# Designing a nanobody against a CarD-like domain

The target is a CarD-like/TRCF RNAP-interacting domain-containing protein from Bacillota.

Target sequence: MNKPSKSKEEKKDAPQFPTYKGKPLVRCGDVIYYGSMRDKYVIKLEIKSKKRVLDMDVADKVTIQLMYTDPDIRSRKQIVKSSIKDGLYLAMDIADAWLERALAE

Starting nanobody, numbered sequentially along the chain: QVQLQESGGGLVQAGGSLRLSCAASGRTFLIEAMGWFRQAPGKEREFVAAIHLYGPSTNYADSVKGRFTISRDNAKNTVYLQMNSLKPEDTAVYYCAALISGSSSTSFDYWGQGTQVTVSS

This is the structural model for those sequences.
Amino acid sequence: MNKPSKSKEEKKDAPQFPTYKGKPLVRCGDVIYYGSMRDKYVIKLEIKSKKRVLDMDVADKVTIQLMYTDPDIRSRKQIVKSSIKDGLYLAMDIADAWLERALAE
Amino acid sequence: QVQLQESGGGLVQAGGSLRLSCAASGRTFLIEAMGWFRQAPGKEREFVAAIHLYGPSTNYADSVKGRFTISRDNAKNTVYLQMNSLKPEDTAVYYCAALISGSSSTSFDYWGQGTQVTVSS
Repeated sequence: MNKPSKSKEEKKDAPQFPTYKGKPLVRCGDVIYYGSMRDKYVIKLEIKSKKRVLDMDVADKVTIQLMYTDPDIRSRKQIVKSSIKDGLYLAMDIADAWLERALAE
Repeated sequence: QVQLQESGGGLVQAGGSLRLSCAASGRTFLIEAMGWFRQAPGKEREFVAAIHLYGPSTNYADSVKGRFTISRDNAKNTVYLQMNSLKPEDTAVYYCAALISGSSSTSFDYWGQGTQVTVSS
């Protein structure tokens, strides 16, 4: 009796994007996008300056931008609000709060 | 939260080589750099090597330069420490550590449990 479970080998391990609280998070160099492009809003974080810690350059000033995902909105008008924070840890906490509030309205 | 898991420690003869691995999990997007520290019995923990995950920077303690090489595999969220020409004074517990963005501390923010490296003469 052949008892094969449905093979998962046909579907290669899909890239598992890191997620935060169930939403996609992608970092490319100094830029991080948080949220789904299928939603009305997304977060863009951008490292604007760096500082030396243990002879390594780490993020210092980070901008947070809450943005519309609609491609028909002009790029400068896509930013709903913006802030600058020290480091990705604080910036990410604030970004998450902004995104949750925006998506709940 | 970030979790770090070391592997690859063990017993090796002086002059030999060993490769340590450290896999990061959890909120790995916060990590800017990863590194290795070590602590021998009766001594304070000391820096060994660090690597930036998003740039070219590496840094080594003078005592290991030319013998140890740190490298990374971002697809696996893993860093490696290749230790060559090992000496008995390299005997220690080796800890993986992660430095997150926005840290103002003089030390790394997250730490692994450590892996023992013993170099016999």

All structures and binding outcomes here come from computation, and none has been measured.

1. What happens with the nanobody substitutions H52R and S103Q? H52 in CDR2 rests on target M56 and hydrogen-bonds to the backbone of target D57, while S103 in CDR3 makes a backbone hydrogen bond with target K51. Predicted binding is essentially unchanged, so the starting design remains the incumbent. R52 keeps both contacts but brings a like charge near target K50, and Q103 trades K51 for target Y89. These effects may cancel.

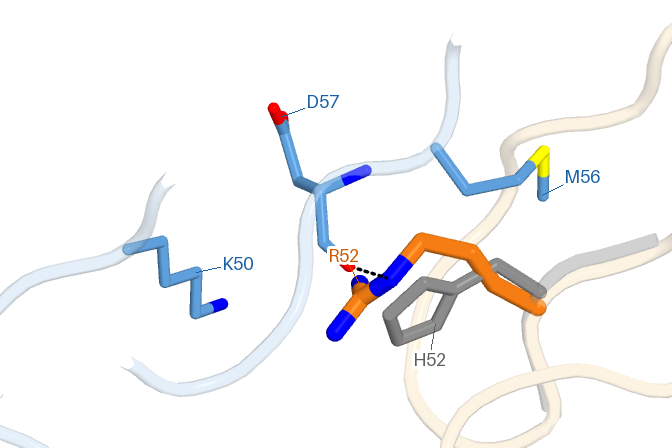
H52R beside target K50, M56 and D57, with the old side chain gray, the new one orange and target residues blue. Here and below, any dashes link polar atoms that lie close in one sampled model; a bond that most other predictions lack is treated as absent in the text.

2. How does the pair R27F and S103Y fare? The nanobody's R27, in CDR1, packs against and hydrogen-bonds to target Y20, and S103 bonds to target K51. The calculation has no real preference, and the incumbent stays. F27 retains only the packing, while Y103 leaves K51 for target Y89. Added aromatic contact perhaps offsets the lost hydrogen bonds.

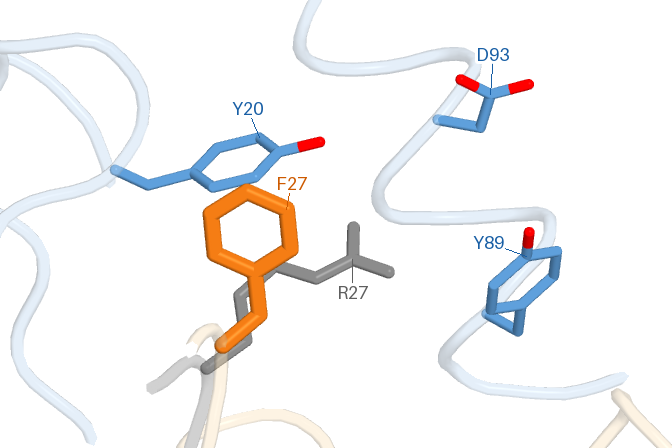
R27F with target Y20, Y89 and D93.

3. What about Y54D, N59M, S101H and F108Y together? Nanobody Y54 and F108 lie against target R27 and L54, respectively, while N59 hydrogen-bonds to target D55 and S101 to the backbone of target L88. The result is a large predicted loss. No reliable pose emerges, so blame cannot be assigned, though histidine may be too bulky to replace a serine so close to the target's backbone.

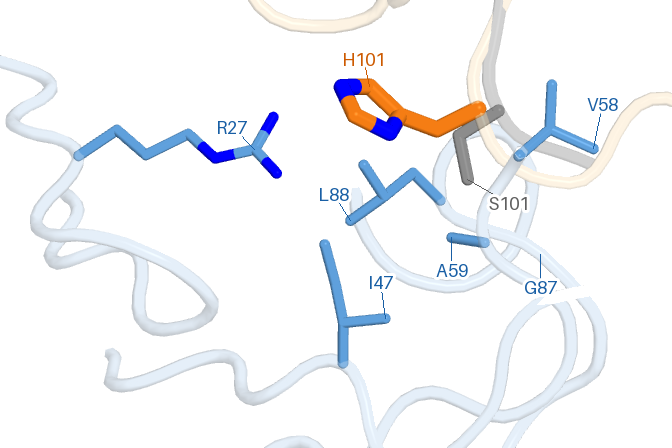
S101H with target R27, V58, A59, G87 and L88.

4. Can two hydrophobic CDR1 residues trade places, through F29L and L30F? F29 sits against target Y20, L25 and M92, and L30 against target L88 and Y89. This candidate comes out behind in the prediction. Its placement is uncertain, but since the composition is the same, the patch probably cares about shape as well as hydrophobicity.

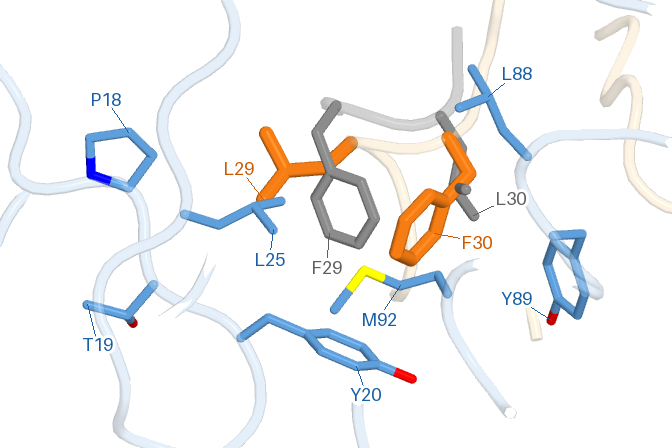
F29L and L30F near target Y20, L25, L88, Y89 and M92.

5. What do I51V and Y54I do in CDR2? I51 only grazes target M56, whereas Y54 leans on target R27. The modelled interface deteriorates, and no dependable pose is found. Isoleucine cannot offer an arginine the flat face of a ring, which may matter, although I51V could also contribute.

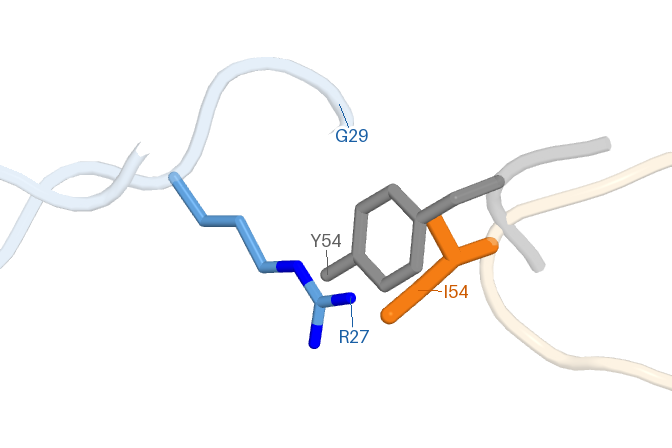
Y54I beside target R27 and G29.

6. Where does a candidate with E32Y, S57A, I100V and F108V land? E32 in CDR1 forms a salt bridge with target R27, packs on target V58 and hydrogen-bonds to the backbone of target A59. S57 brushes target M56, and I100 and F108 cover target Y89 and L54. Predicted binding is sharply reduced, with no trustworthy pose. Removing a charge pair while shrinking two hydrophobic side chains is a plausible cause.

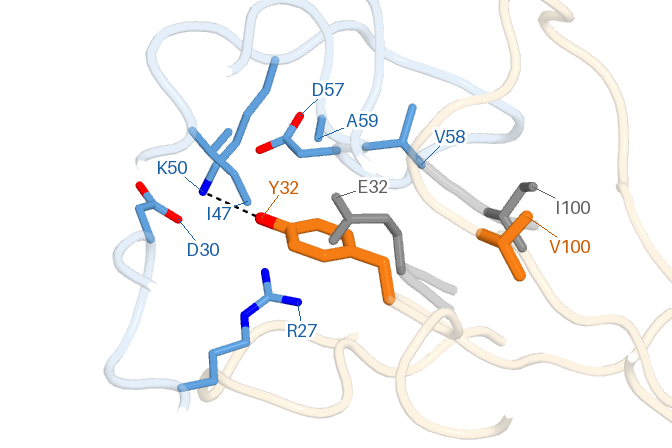
E32Y and I100V, with target residues including R27, V58 and A59.

7. How does the model respond to M34V, L99V, S103G and D109A? L99 touches target V53 and V58, S103 bonds to target K51, and M34 and D109 have no consistent target contact. The modelled interface improves, and this candidate becomes the incumbent with all four substitutions. V99 keeps only V53, G103 preserves the backbone bond, and V34 and A109 still lack steady contacts. Nanobody S101 gains backbone-to-backbone hydrogen bonds with target L88 and Y89, and nanobody T106 now meets K51. Smaller side chains may let CDR3 settle closer, but no single substitution can be credited.

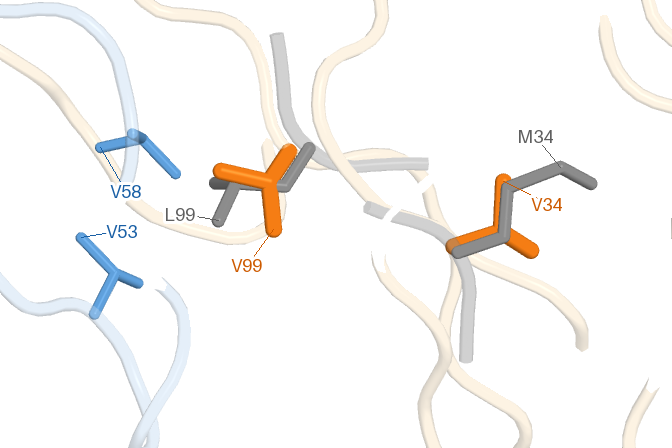
L99V and M34V, shown with target V53 and V58.

8. What follows from putting aromatic rings into CDR3 with S101F and G103Y? S101 now hydrogen-bonds to the backbones of target A59, L88 and Y89, and G103 bonds to target K51. The calculation strongly disfavors the pair. F101 touches target K51, A59, D60, K61 and G87 but makes none of serine's hydrogen bonds, Y103 finds no steady partner, and nanobody T106 loses K51. Since tyrosine at 103 was tolerated in candidate 2, position 101 is the likelier cause.

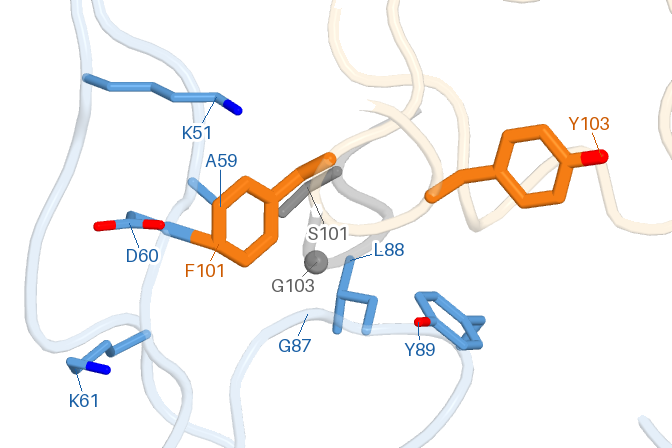
S101F and G103Y among target K51, A59, D60, K61, G87, L88 and Y89.

9. And what of F29Y, I51T, Y54T and S101G? F29 occupies the patch around target L25, I51 skims target M56, Y54 meets target R27, and S101 bonds to the target's backbone. This candidate falls far behind in the prediction and has no convincing pose. Adding a hydroxyl at a hydrophobic site, removing serine's hydroxyl and losing the ring at 54 could each contribute.

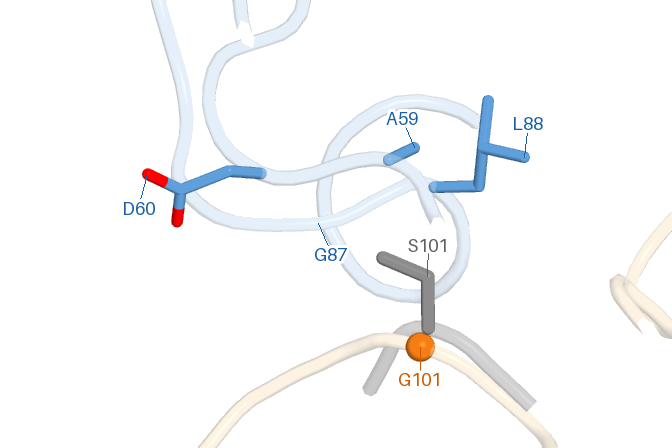
S101G, laid onto the earlier design's pose, with target A59, D60, G87 and L88.

10. Do the hydrophobic substitutions E32M and H52F suit this surface? E32 pairs with target R27 and lies against target V58 and L88, while H52 contacts target M56 and the backbone of target D57. Predicted binding drops steeply. The pose is unresolved, but neither new side chain can reproduce the salt bridge or hydrogen bond it replaces, which may explain the loss.

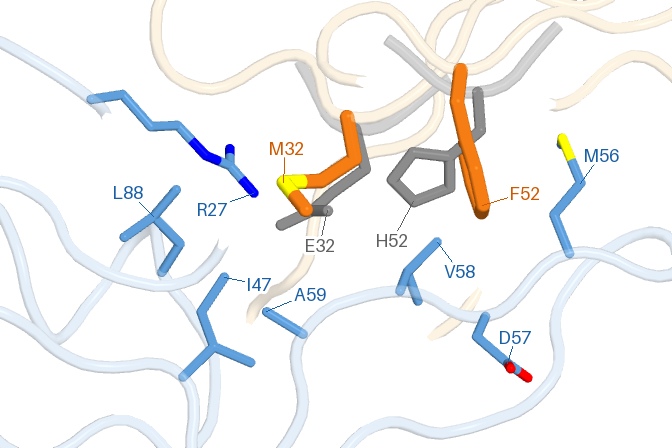
E32M and H52F near target R27, M56, D57, V58, A59 and L88.

11. What does valine do at two CDR1 sites, in F29V and E32V? F29 spans target Y20, L25 and M92, and E32 supplies the charge partner for target R27. A large predicted loss follows, without a reliable pose. Valine is probably too short for the first job, and it lacks the charge for the second.

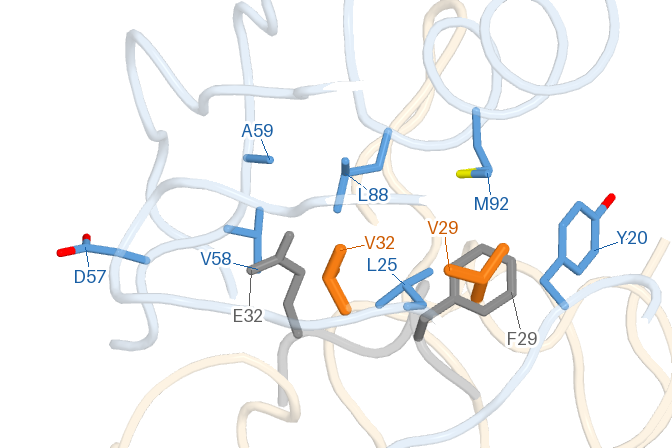
F29V and E32V with target Y20, L25, V58, A59, L88 and M92.

12. How do E32Q, Y54F, S57R and S101I compare with the incumbent? E32 and Y54 both engage target R27, S57 rests on target M56, and S101 bonds to target A59, L88 and Y89. The modelled interface deteriorates badly, leaving the placement uncertain. Even the conservative substitutions remove a charge and a hydroxyl, but their effects cannot be separated from those of the larger residues at 57 and 101.

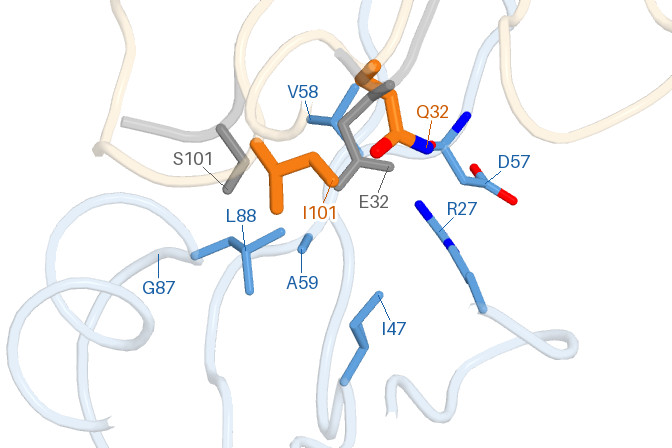
S101I and E32Q near target R27, V58, A59, G87 and L88.

13. What is the effect of S101I with G103H? Both old residues hydrogen-bond to the target, S101 around A59 and L88, and G103 at K51. The candidate is heavily disfavored by the calculation and yields no credible pose. As in candidate 8, a larger side chain without a hydroxyl at 101 may keep the loop from seating.

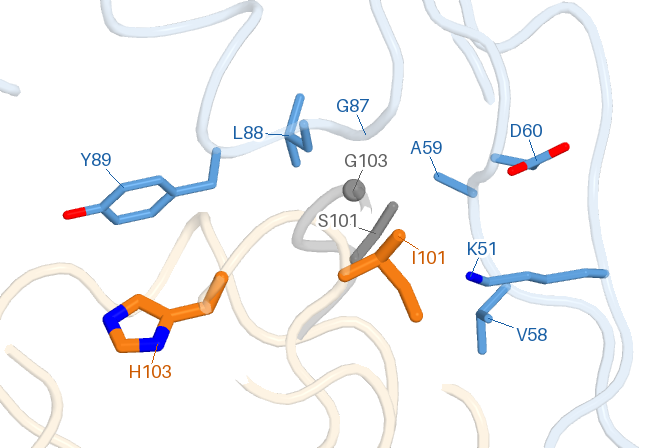
S101I and G103H with target K51, A59, G87, L88 and Y89.

14. What comes of G102S and S107G in CDR3? G102 scarcely reaches target Y89, and S107 has no lasting target contact. Predicted binding is greatly improved, and both substitutions enter the new incumbent. S102 only brushes target D86, G87 and Y89, and G107 still has no steady partner, so contacts do not explain the gain. Moving a flexible glycine along the loop may favor its bound shape.

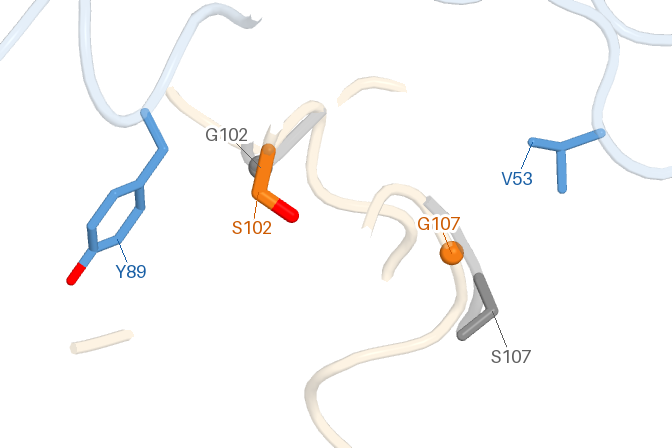
G102S and S107G, shown with target V53 and Y89.

15. How do H52R and Y54F perform together? H52 contacts target M56 and D57, and Y54 lies on target R27. The candidate comes out far behind in the prediction, with no dependable pose. H52R was tolerated in candidate 1, so suspicion falls on the lost tyrosine hydroxyl, though the surrounding sequence has changed since then.

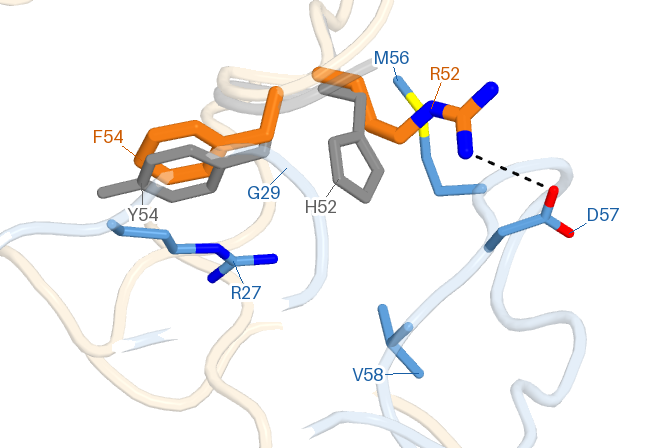
H52R and Y54F beside target R27, G29, M56, D57 and V58.

16. What about the polar substitutions Y54Q and S104E? Y54 packs against target R27, while S104 only grazes target K51. Predicted binding is much reduced. Q54 still meets R27, and E104 barely reaches K51, forming no salt bridge. The contacts leave the loss unexplained, though glutamine may be a poor substitute for tyrosine's broad ring.

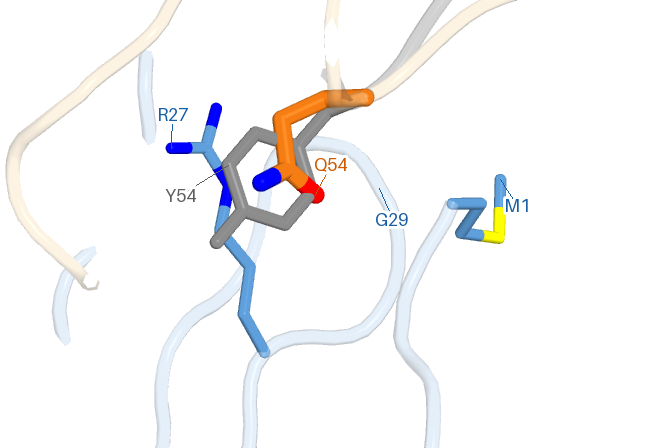
Y54Q with target M1, R27 and G29.

17. Where do E32F, A33E, S57I and S101I lead? E32 pairs with target R27, A33 and S57 sit against target M56, and S101 bonds to the target's backbone. They bring a large predicted loss, and no reliable pose is found. Likely costs include giving up the salt bridge and serine's hydroxyl, and placing a charge against methionine.

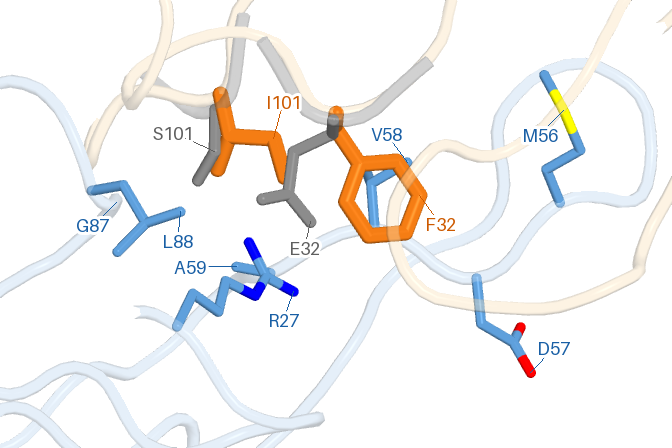
S101I and E32F, laid onto the earlier design's pose, with target R27, M56, V58, A59 and L88.

The best design overall is candidate 14, which carries M34V, L99V, G102S, S103G, S107G and D109A. It comes out far ahead of the start in the prediction, and its interface is modelled with confidence.

Final sequence: QVQLQESGGGLVQAGGSLRLSCAASGRTFLIEAVGWFRQAPGKEREFVAAIHLYGPSTNYADSVKGRFTISRDNAKNTVYLQMNSLKPEDTAVYYCAAVISSGSSTGFAYWGQGTQVTVSS

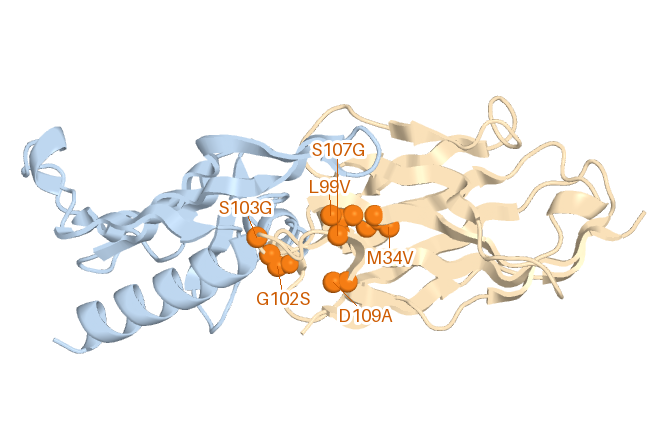
The final complex, with the target pale blue, the nanobody pale orange and the side chains that differ from the start as orange spheres.

What does this target want from a binder? In CDR1, the predictions favor hydrophobic side chains of the right shape: F29 against target Y20, L25 and M92, and L30 against target L88, Y89 and M92. They also favor an acid at 32 and tyrosine at 54, both engaging target R27. Target M56 is covered by nanobody A33, A50, H52 and S57, with H52 also bonding to the backbone of target D57. Nanobody F47 and F108 supply rings for target L54.

In CDR3, the predictions favor hydrophobic V99 and I100 against target V53 and Y89, and a small, hydrogen-bonding serine at 101 against the backbone around target A59 and L88. Both predicted gains come from sets of substitutions that leave these key polar contacts in place and mostly adjust small or weakly contacting residues in this loop.

The calculation disfavors every candidate that replaces nanobody F29, E32, Y54 or S101. Those substitutions always come with others, so their individual costs are inferred, but the pattern argues against shrinking the ring at 29, neutralizing 32, replacing tyrosine at 54 or adding bulk at 101.